# Substitutions in a minibinder against RimM

The target was ribosome maturation factor RimM from Candidatus Caldatribacterium.

Target sequence: MPRHIERVFVGRITAPHGLKGWVRVLPLTDFSERFVRGAVFLVGSPQGAFVERVVEDVAWRGNFLLLRFRGVTSRQEAEMLRSLFLAIPREDVPPLPSGHFYHFELVGLEVWERGTRRGVVDAVIPMALYDYLLVKDAEGREFFLPFVSAFVVAVRPEEGFLEVSCPEGFWE

Starting binder: QDTDPEHTFRYIKLKEIDEKSKLENEFPFKIQPVLREVLKDGDLEEAKDVVEELEKEFLEELKEEEEQ

Folding the sequences together gives this model.
Amino acid sequence: MPRHIERVFVGRITAPHGLKGWVRVLPLTDFSERFVRGAVFLVGSPQGAFVERVVEDVAWRGNFLLLRFRGVTSRQEAEMLRSLFLAIPREDVPPLPSGHFYHFELVGLEVWERGTRRGVVDAVIPMALYDYLLVKDAEGREFFLPFVSAFVVAVRPEEGFLEVSCPEGFWE
Amino acid sequence: QDTDPEHTFRYIKLKEIDEKSKLENEFPFKIQPVLREVLKDGDLEEAKDVVEELEKEFLEELKEEEEQ
């Protein structure tokens, strides 16, 4: 079964910026359009409570994002936000086009090949030309499955599995 | 990395590949020990650089074999 999650992290506050309450944010999402004035994020740590905060202003510097939250107006206040995550509820995650899958949809899927259970997806490993799924079998062996249509026949996240057709000896 | 990849809001695309035989014969096996080695330290950006060189070299070798 895919992992059930309550929140999806979309950014991490890395540092204060300047003296007037801005923070630097590392985006953790491919959907940069979410970082706009008026946006509401849950802000907190994974082990702690999350507090709703509203974006008062936004600025972009390359892949480097600056946000100022409503009510945060000094560097001291911004410093209190260092290292916290920005999150949205799982139910607010938008659907993806066909053939696109969130990492959280893939982690935990059973990998099946012609009626044989090969393992479970443990992680998504994005690389330069190909992306890979780290599959762990029942013995704990690790296999890096290229996420390509030549090997991945079907992805059924709602059913908890993906079907593969890999070269002979791949699962050795 | 600073982030927990299984908790990030990221996605991947299933890459469409019609030339299954070329990908099947060597690359999926050759890449296994490389990925195991470069990912031991958890530095994904360094791993991407190392893997990219190997992926490109493999694709060039495949293209040369096709043209011969």

All structures and binding changes described here were computed, with none measured in the lab.

## The strand and its neighbours

Step 1 changed Y to E at position 11, F to L at 27 and L to I at 35, and the modelled binder bound worse than the starting design, which remained the current lead. Binder Y11 had lain against target D30, F31, L96, H100 and Y102; glutamate, a poor match for that largely aromatic patch, kept only L96 and H100. In the first helix, both new side chains lost target Y132, and I35 also lost M127.

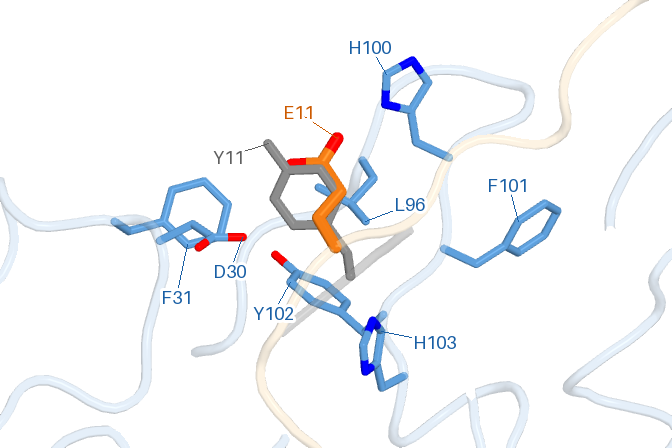
Y to E at position 11 near target F31, L96, H100 and Y102, with the old side chain gray, the new one orange and target residues blue. These views use one predicted model apiece and draw its polar contacts as dashes; only those that persist from model to model count as bonds in the text.

Step 2 combined E to D at position 6, R to L at 10 and V to Y at 51, and predicted binding deteriorated. Binder L10 kept its backbone hydrogen bond to target H103, and Y51 added a hydrogen bond to target Y132. However, binder F9 lost its backbone bond to target L28, so poorer seating of the strand may have outweighed that gain.

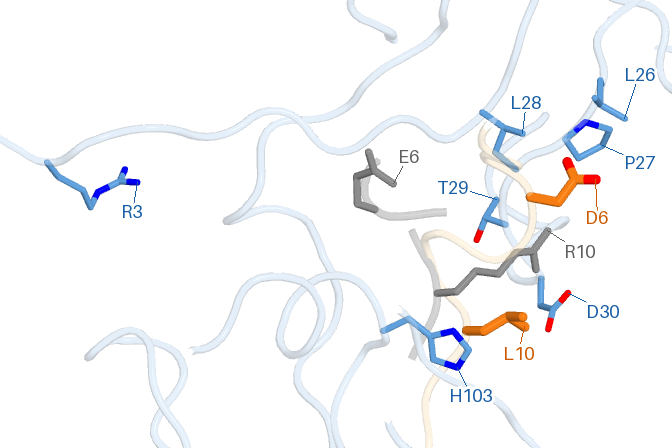
R to L at position 10 and E to D at 6, with target R3, L28, D30 and H103.

After step 3, H to N at position 7 and E to L at 24, the binder was predicted to hold the target more tightly, and it became the current lead. Binder N7 gave up the histidine's contact with target F9, while binder D2 gained a salt bridge to target R7. In the first helix, L24 settled on target A150 and F151, a nonpolar surface plausibly better suited to leucine than to the glutamate that had scarcely reached it.

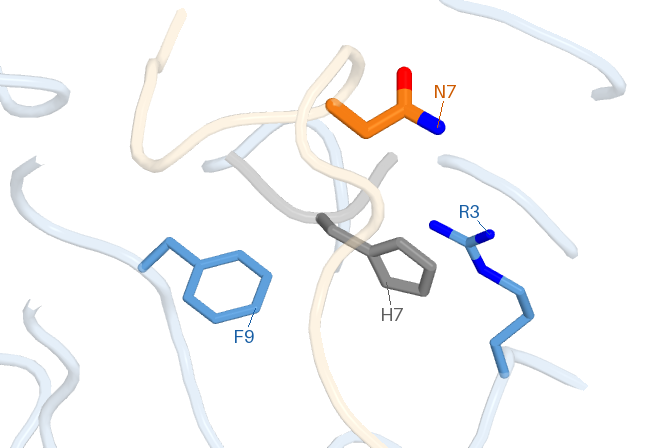
H to N at position 7, with target R3 and F9.

The step 4 variant, with D to E at position 2, Y to Q at 11 and E to D at 16, engaged the modelled target less strongly than the current lead. Binder E2 lost the salt bridge to target R7, and Q11 lost target F31 and H100, suggesting that removing the ring mattered even without adding charge. A new hydrogen bond from binder D16 to target S149 evidently did not compensate.

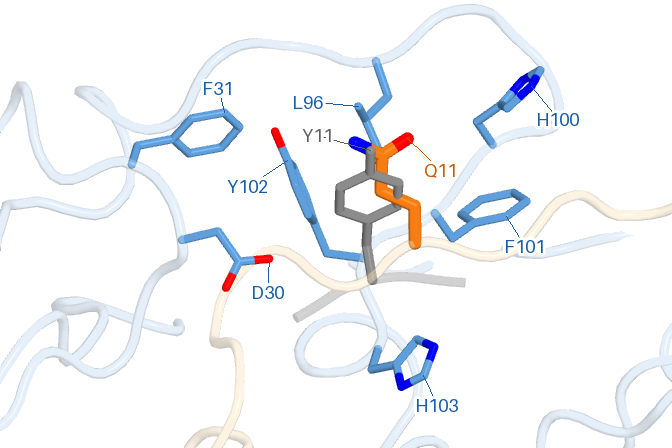
Y to Q at position 11, with target F31, L96, H100 and Y102.

## The connecting loop and first helix

With K to R at position 15 and E to D at 19 in step 5, the binder was expected to bind far worse. Binder R15 bonded to the backbone of target L129 but lost the lysine's packing on Y130 and its backbone hydrogen bond to F147. Binder D19 left target A150. Although both charges were conserved, the loop's backbone pairing seemed to have loosened.

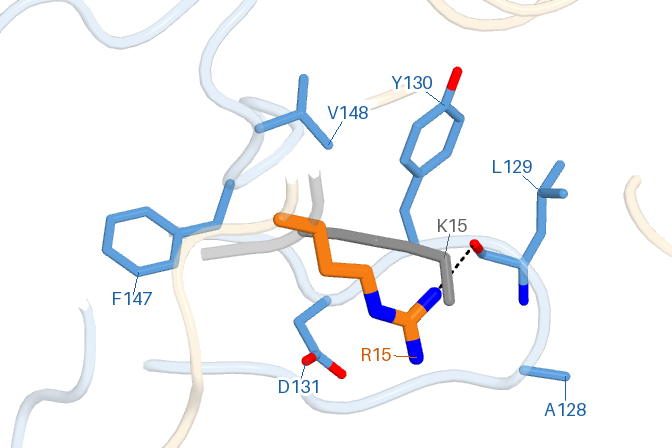
K to R at position 15, with target L129, Y130, F147 and V148.

Step 6 made D to A at position 4 and L to A at 39, and computed binding declined. Binder L39 had rested on target F144, a ring that alanine was too short to reach. Position 4 had no stable contact to lose, but nearby binder D2 lost its salt bridge to target R7, so either substitution could have contributed.

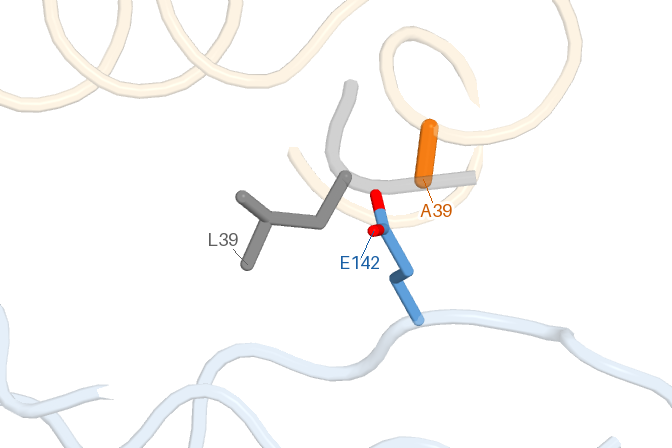
L to A at position 39 near target E142, with the old binder laid onto the new pose.

After Q to E at position 1 and Q to I at 32 in step 7, the predicted grip was far looser. Binder Q32 had packed on target F144 and F170 while hydrogen bonding to the F144 backbone. Isoleucine touched F144 and P146, but its side chain could not make that bond, which may have anchored the helix. Binder E1 also lost backbone pairing with target E6 and R7.

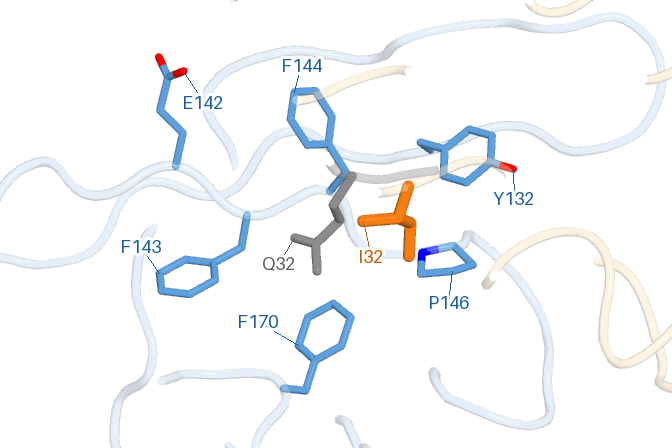
Q to I at position 32, with target F144, P146 and F170.

The step 8 variant carried Q to A at position 1, L to F at 14 and I to M at 31, and was predicted to engage less strongly. Binder F14 met the same target residues as leucine, F147, V148, S149 and V152, so its contacts revealed no penalty. The visible losses included the backbone pairing at position 1 and the packing on target Y132, which binder M31 only grazed.

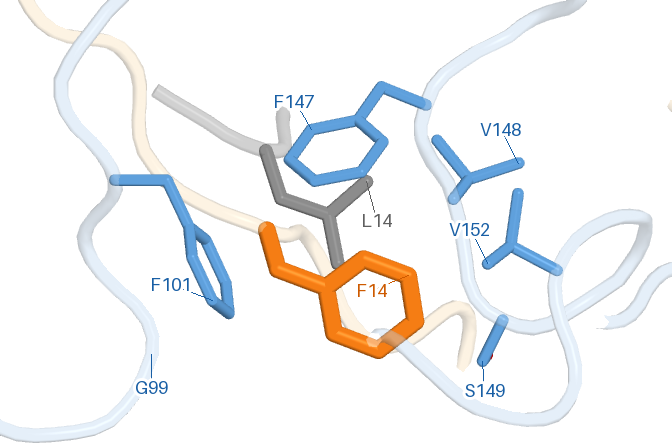
L to F at position 14, with target F147, V148, S149 and V152.

With L to V at position 14 and F to L at 29 in step 9, the modelled binder bound worse. Binder V14 kept its backbone bond to target G99 but fell short of V152. Binder L29 retained target F170 and lost P167 and G169. Both smaller side chains probably left nonpolar surface uncovered.

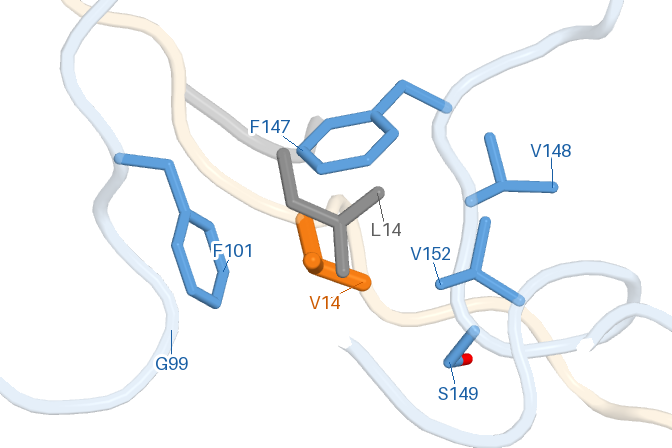
L to V at position 14, with target G99, F147 and V152.

## The strand and the helical face

Step 10 introduced F to Q at position 9, P to F at 28 and L to V at 35, and predicted binding improved, making this the current lead. Binder Q9 gave up target V93 and P94 but hydrogen bonded to T29 and paired through its backbone with F9, L28 and D30. Binder F28 kept the proline's contacts with target P146 and F151, lost F170, and spread onto Y130, Y132 and V148, a hydrophobic patch well suited to a ring. Binder V35 kept only target F144. Both the strand pairing and the new ring were plausible sources of the gain.

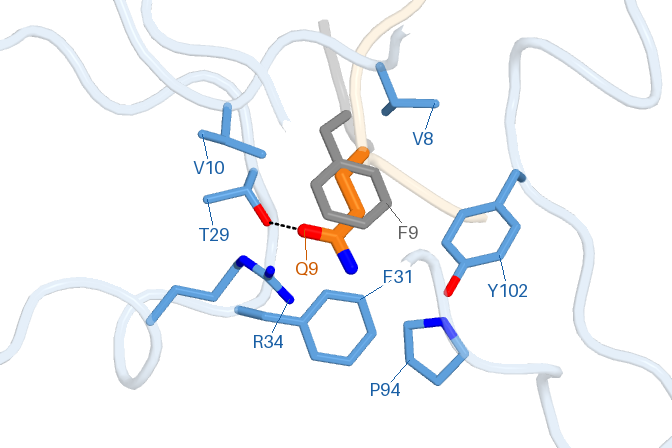
F to Q at position 9, with target V8, V10, T29, F31 and Y102.

After step 11, N to R at position 7 and R to A at 10, the binder was expected to hold more loosely than the new lead. In that lead, binder R10 formed a salt bridge with target D30 and a hydrogen bond to the P27 backbone; alanine kept only the contact with H103. Binder R7 lost the asparagine's backbone pairing with target F9 and its packing on I5 and F104, so both substitutions removed likely supports.

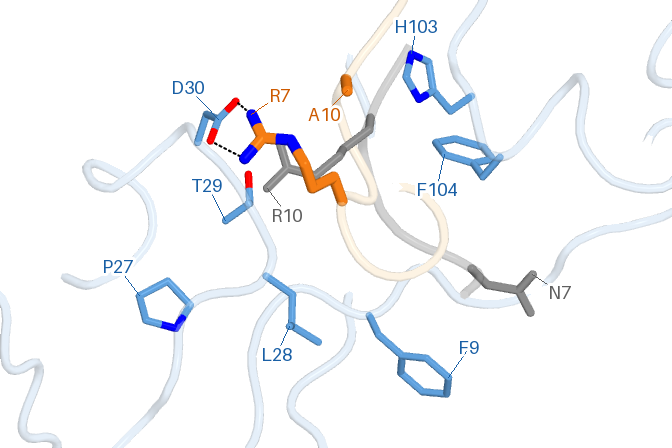
R to A at position 10 and N to R at 7, with target F9, P27, D30 and H103.

The step 12 variant, with D to E at position 4, E to L at 16 and L to I at 44, engaged the modelled target about as strongly, and the lead was kept. Positions 4 and 16 had little contact before or after. In the second helix, binder I44 stayed on target I125 and traded F144 for L134, apparently an even hydrophobic exchange.

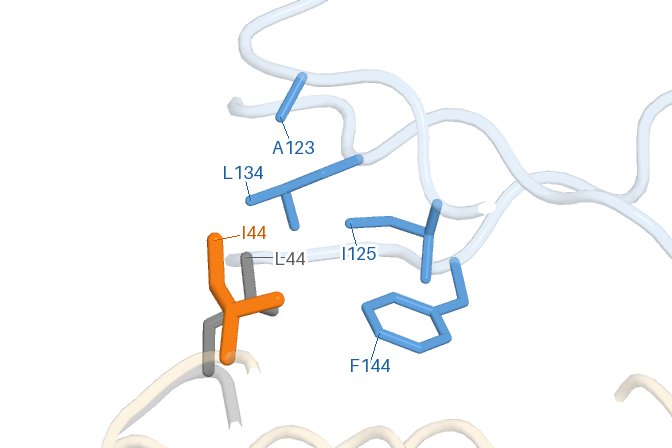
L to I at position 44, with target I125, L134 and F144.

With T to D at position 3, Q to A at 9 and I to V at 17 in step 13, the binder was expected to bind about the same, and the lead again stood. Binder A9 lost most of the glutamine's side-chain contacts yet preserved the backbone pairing, suggesting that the pairing mattered more. A new salt bridge from binder D3 to target R7 could have masked a loss, however. Binder V17 stayed on target V148 and added A150.

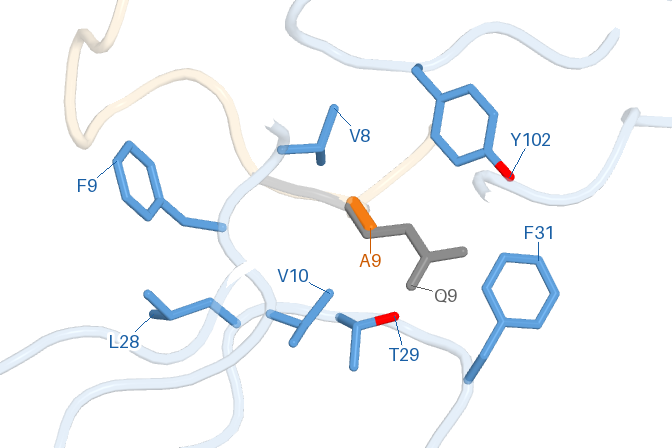
Q to A at position 9, with target F9, L28, T29 and F31.

Step 14 brought F to Y at position 28, R to G at 36 and L to I at 44, and predicted binding deteriorated sharply. Binder Y28 lost target Y130, Y132 and V148, perhaps because its hydroxyl fitted poorly there. Glycine, which tends to destabilize helices, removed the bond from binder R36 to the backbone of target E142. Binder I44 now touched only target L134, but its tolerance in step 12 made the other two likelier causes.

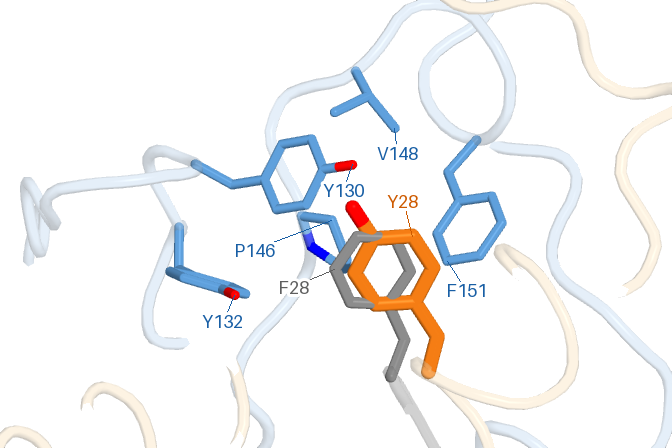
F to Y at position 28, with target Y130, Y132, P146, V148 and F151.

After E to R at position 16, F to Y at 27 and F to L at 28 in step 15, the computed hold was far looser. Binder R16 remained peripheral and Y27 still lay on target Y130. Binder L28 lost target Y132, V148 and F151, making it the likeliest cause: leucine seemed too small to span the patch.

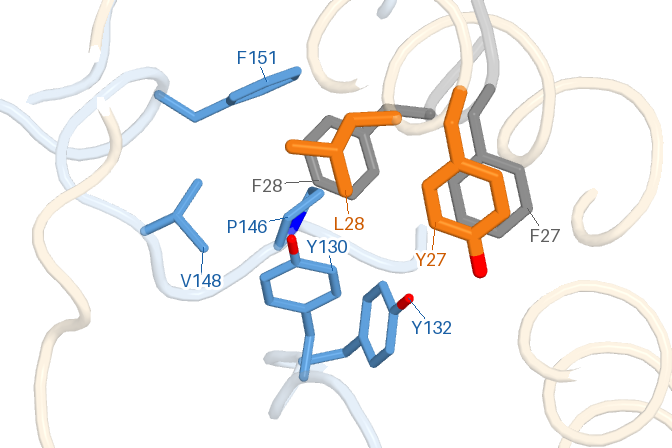
F to L at position 28 and F to Y at 27, with target Y130, Y132, V148 and F151.

## The loop and strand anchors

The step 16 variant, with L to F at position 14, I to A at 17 and K to P at 48, was predicted to engage far less strongly. Binder F14 again kept leucine's contacts, but A17 lost target V148, as did binder K15 and F28. Binder P48 lost target I125, and proline may also have distorted the second helix.

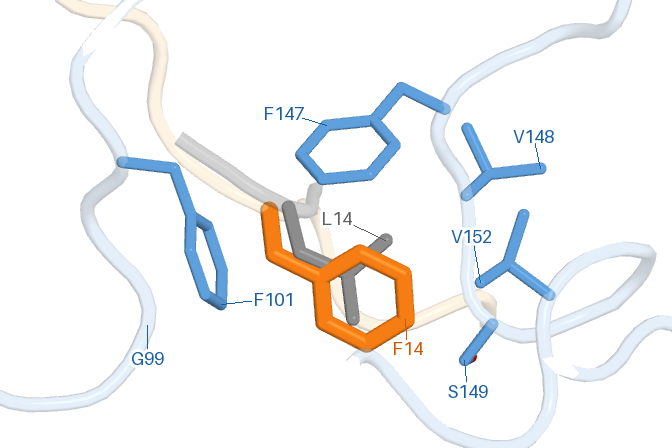
L to F at position 14, with target G99, F147, V148 and V152.

With Y to E at position 11, F to L at 27 and R to K at 36 in step 17, the modelled binder bound far worse. Binder E11 packed only on target L96, and its charge was probably unwelcome near target D30. Binder L27 kept target Y130, whereas K36 lost both the bond to the E142 backbone and the packing on F143, suggesting that positive charge alone could not replace arginine.

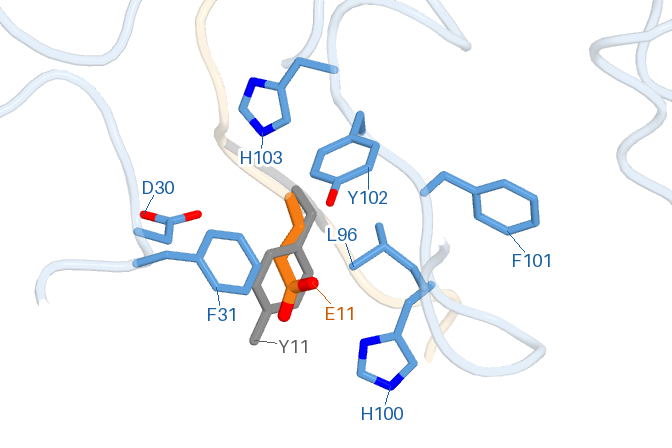
Y to E at position 11, with target D30, F31, L96, H100 and Y102.

Step 18 made I to L at position 12 and K to T at 15, and predicted binding held steady, leaving the lead unchanged. Binder L12 kept isoleucine's contacts, including target L106, V124 and F147, and added H103. Binder T15 lost target L129 and Y130 but, unlike arginine in step 5, kept backbone bonds to both F147 and S149, which may explain the tolerance.

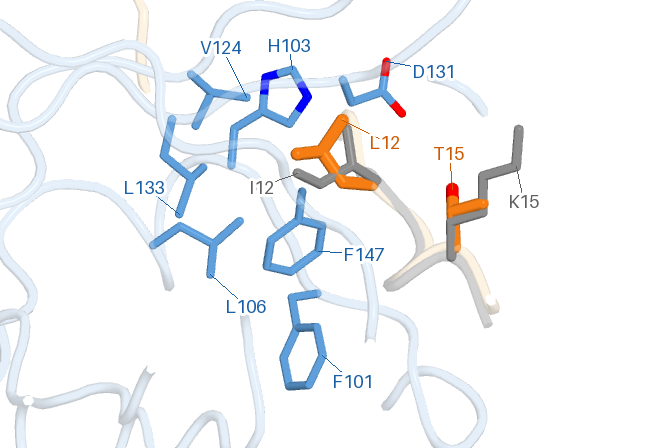
I to L at position 12 and K to T at 15, with target F101, L106, V124 and F147.

## The interface as a whole

The best design came from step 10 and was predicted to bind far better than the start, with a confidently modelled interface. It carried H to N at position 7, F to Q at 9, E to L at 24, P to F at 28 and L to V at 35.

Its sequence: QDTDPENTQRYIKLKEIDEKSKLLNEFFFKIQPVVREVLKDGDLEEAKDVVEELEKEFLEELKEEEEQ

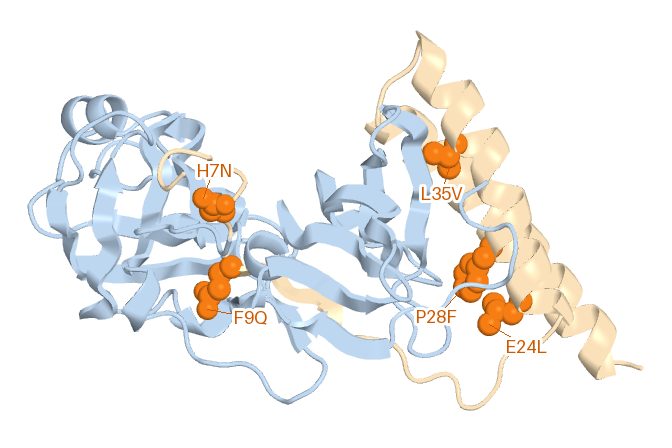
The whole final complex, with the target pale blue, the binder pale orange and side chains that differ from the start as orange spheres.

Because substitutions came in groups, each positional preference is an inference. The predictions favored a binder strand and loop, from positions 7 to 15, whose backbone paired with target F9, L28, D30, F101, H103, F147 and S149. Along it, they favored glutamine or alanine at 9, arginine at 10 facing target D30, tyrosine at 11, isoleucine or leucine at 12, and leucine at 14. Position 15 accepted lysine or threonine, and 17 isoleucine or valine.

In the helices, they favored leucine at 24, phenylalanine at 28 across target Y130, Y132, P146, V148 and F151, and another phenylalanine at 29 against target P167 and F170. Glutamine at 32 and arginine at 36 supplied side-chain hydrogen bonds to the target backbone. The predictions argued against polar replacements for the ring at 11, smaller side chains at 14, 28, 29 or 39, tyrosine at 28, glycine or proline substitutions within the helices, and changes that loosened the backbone pairing.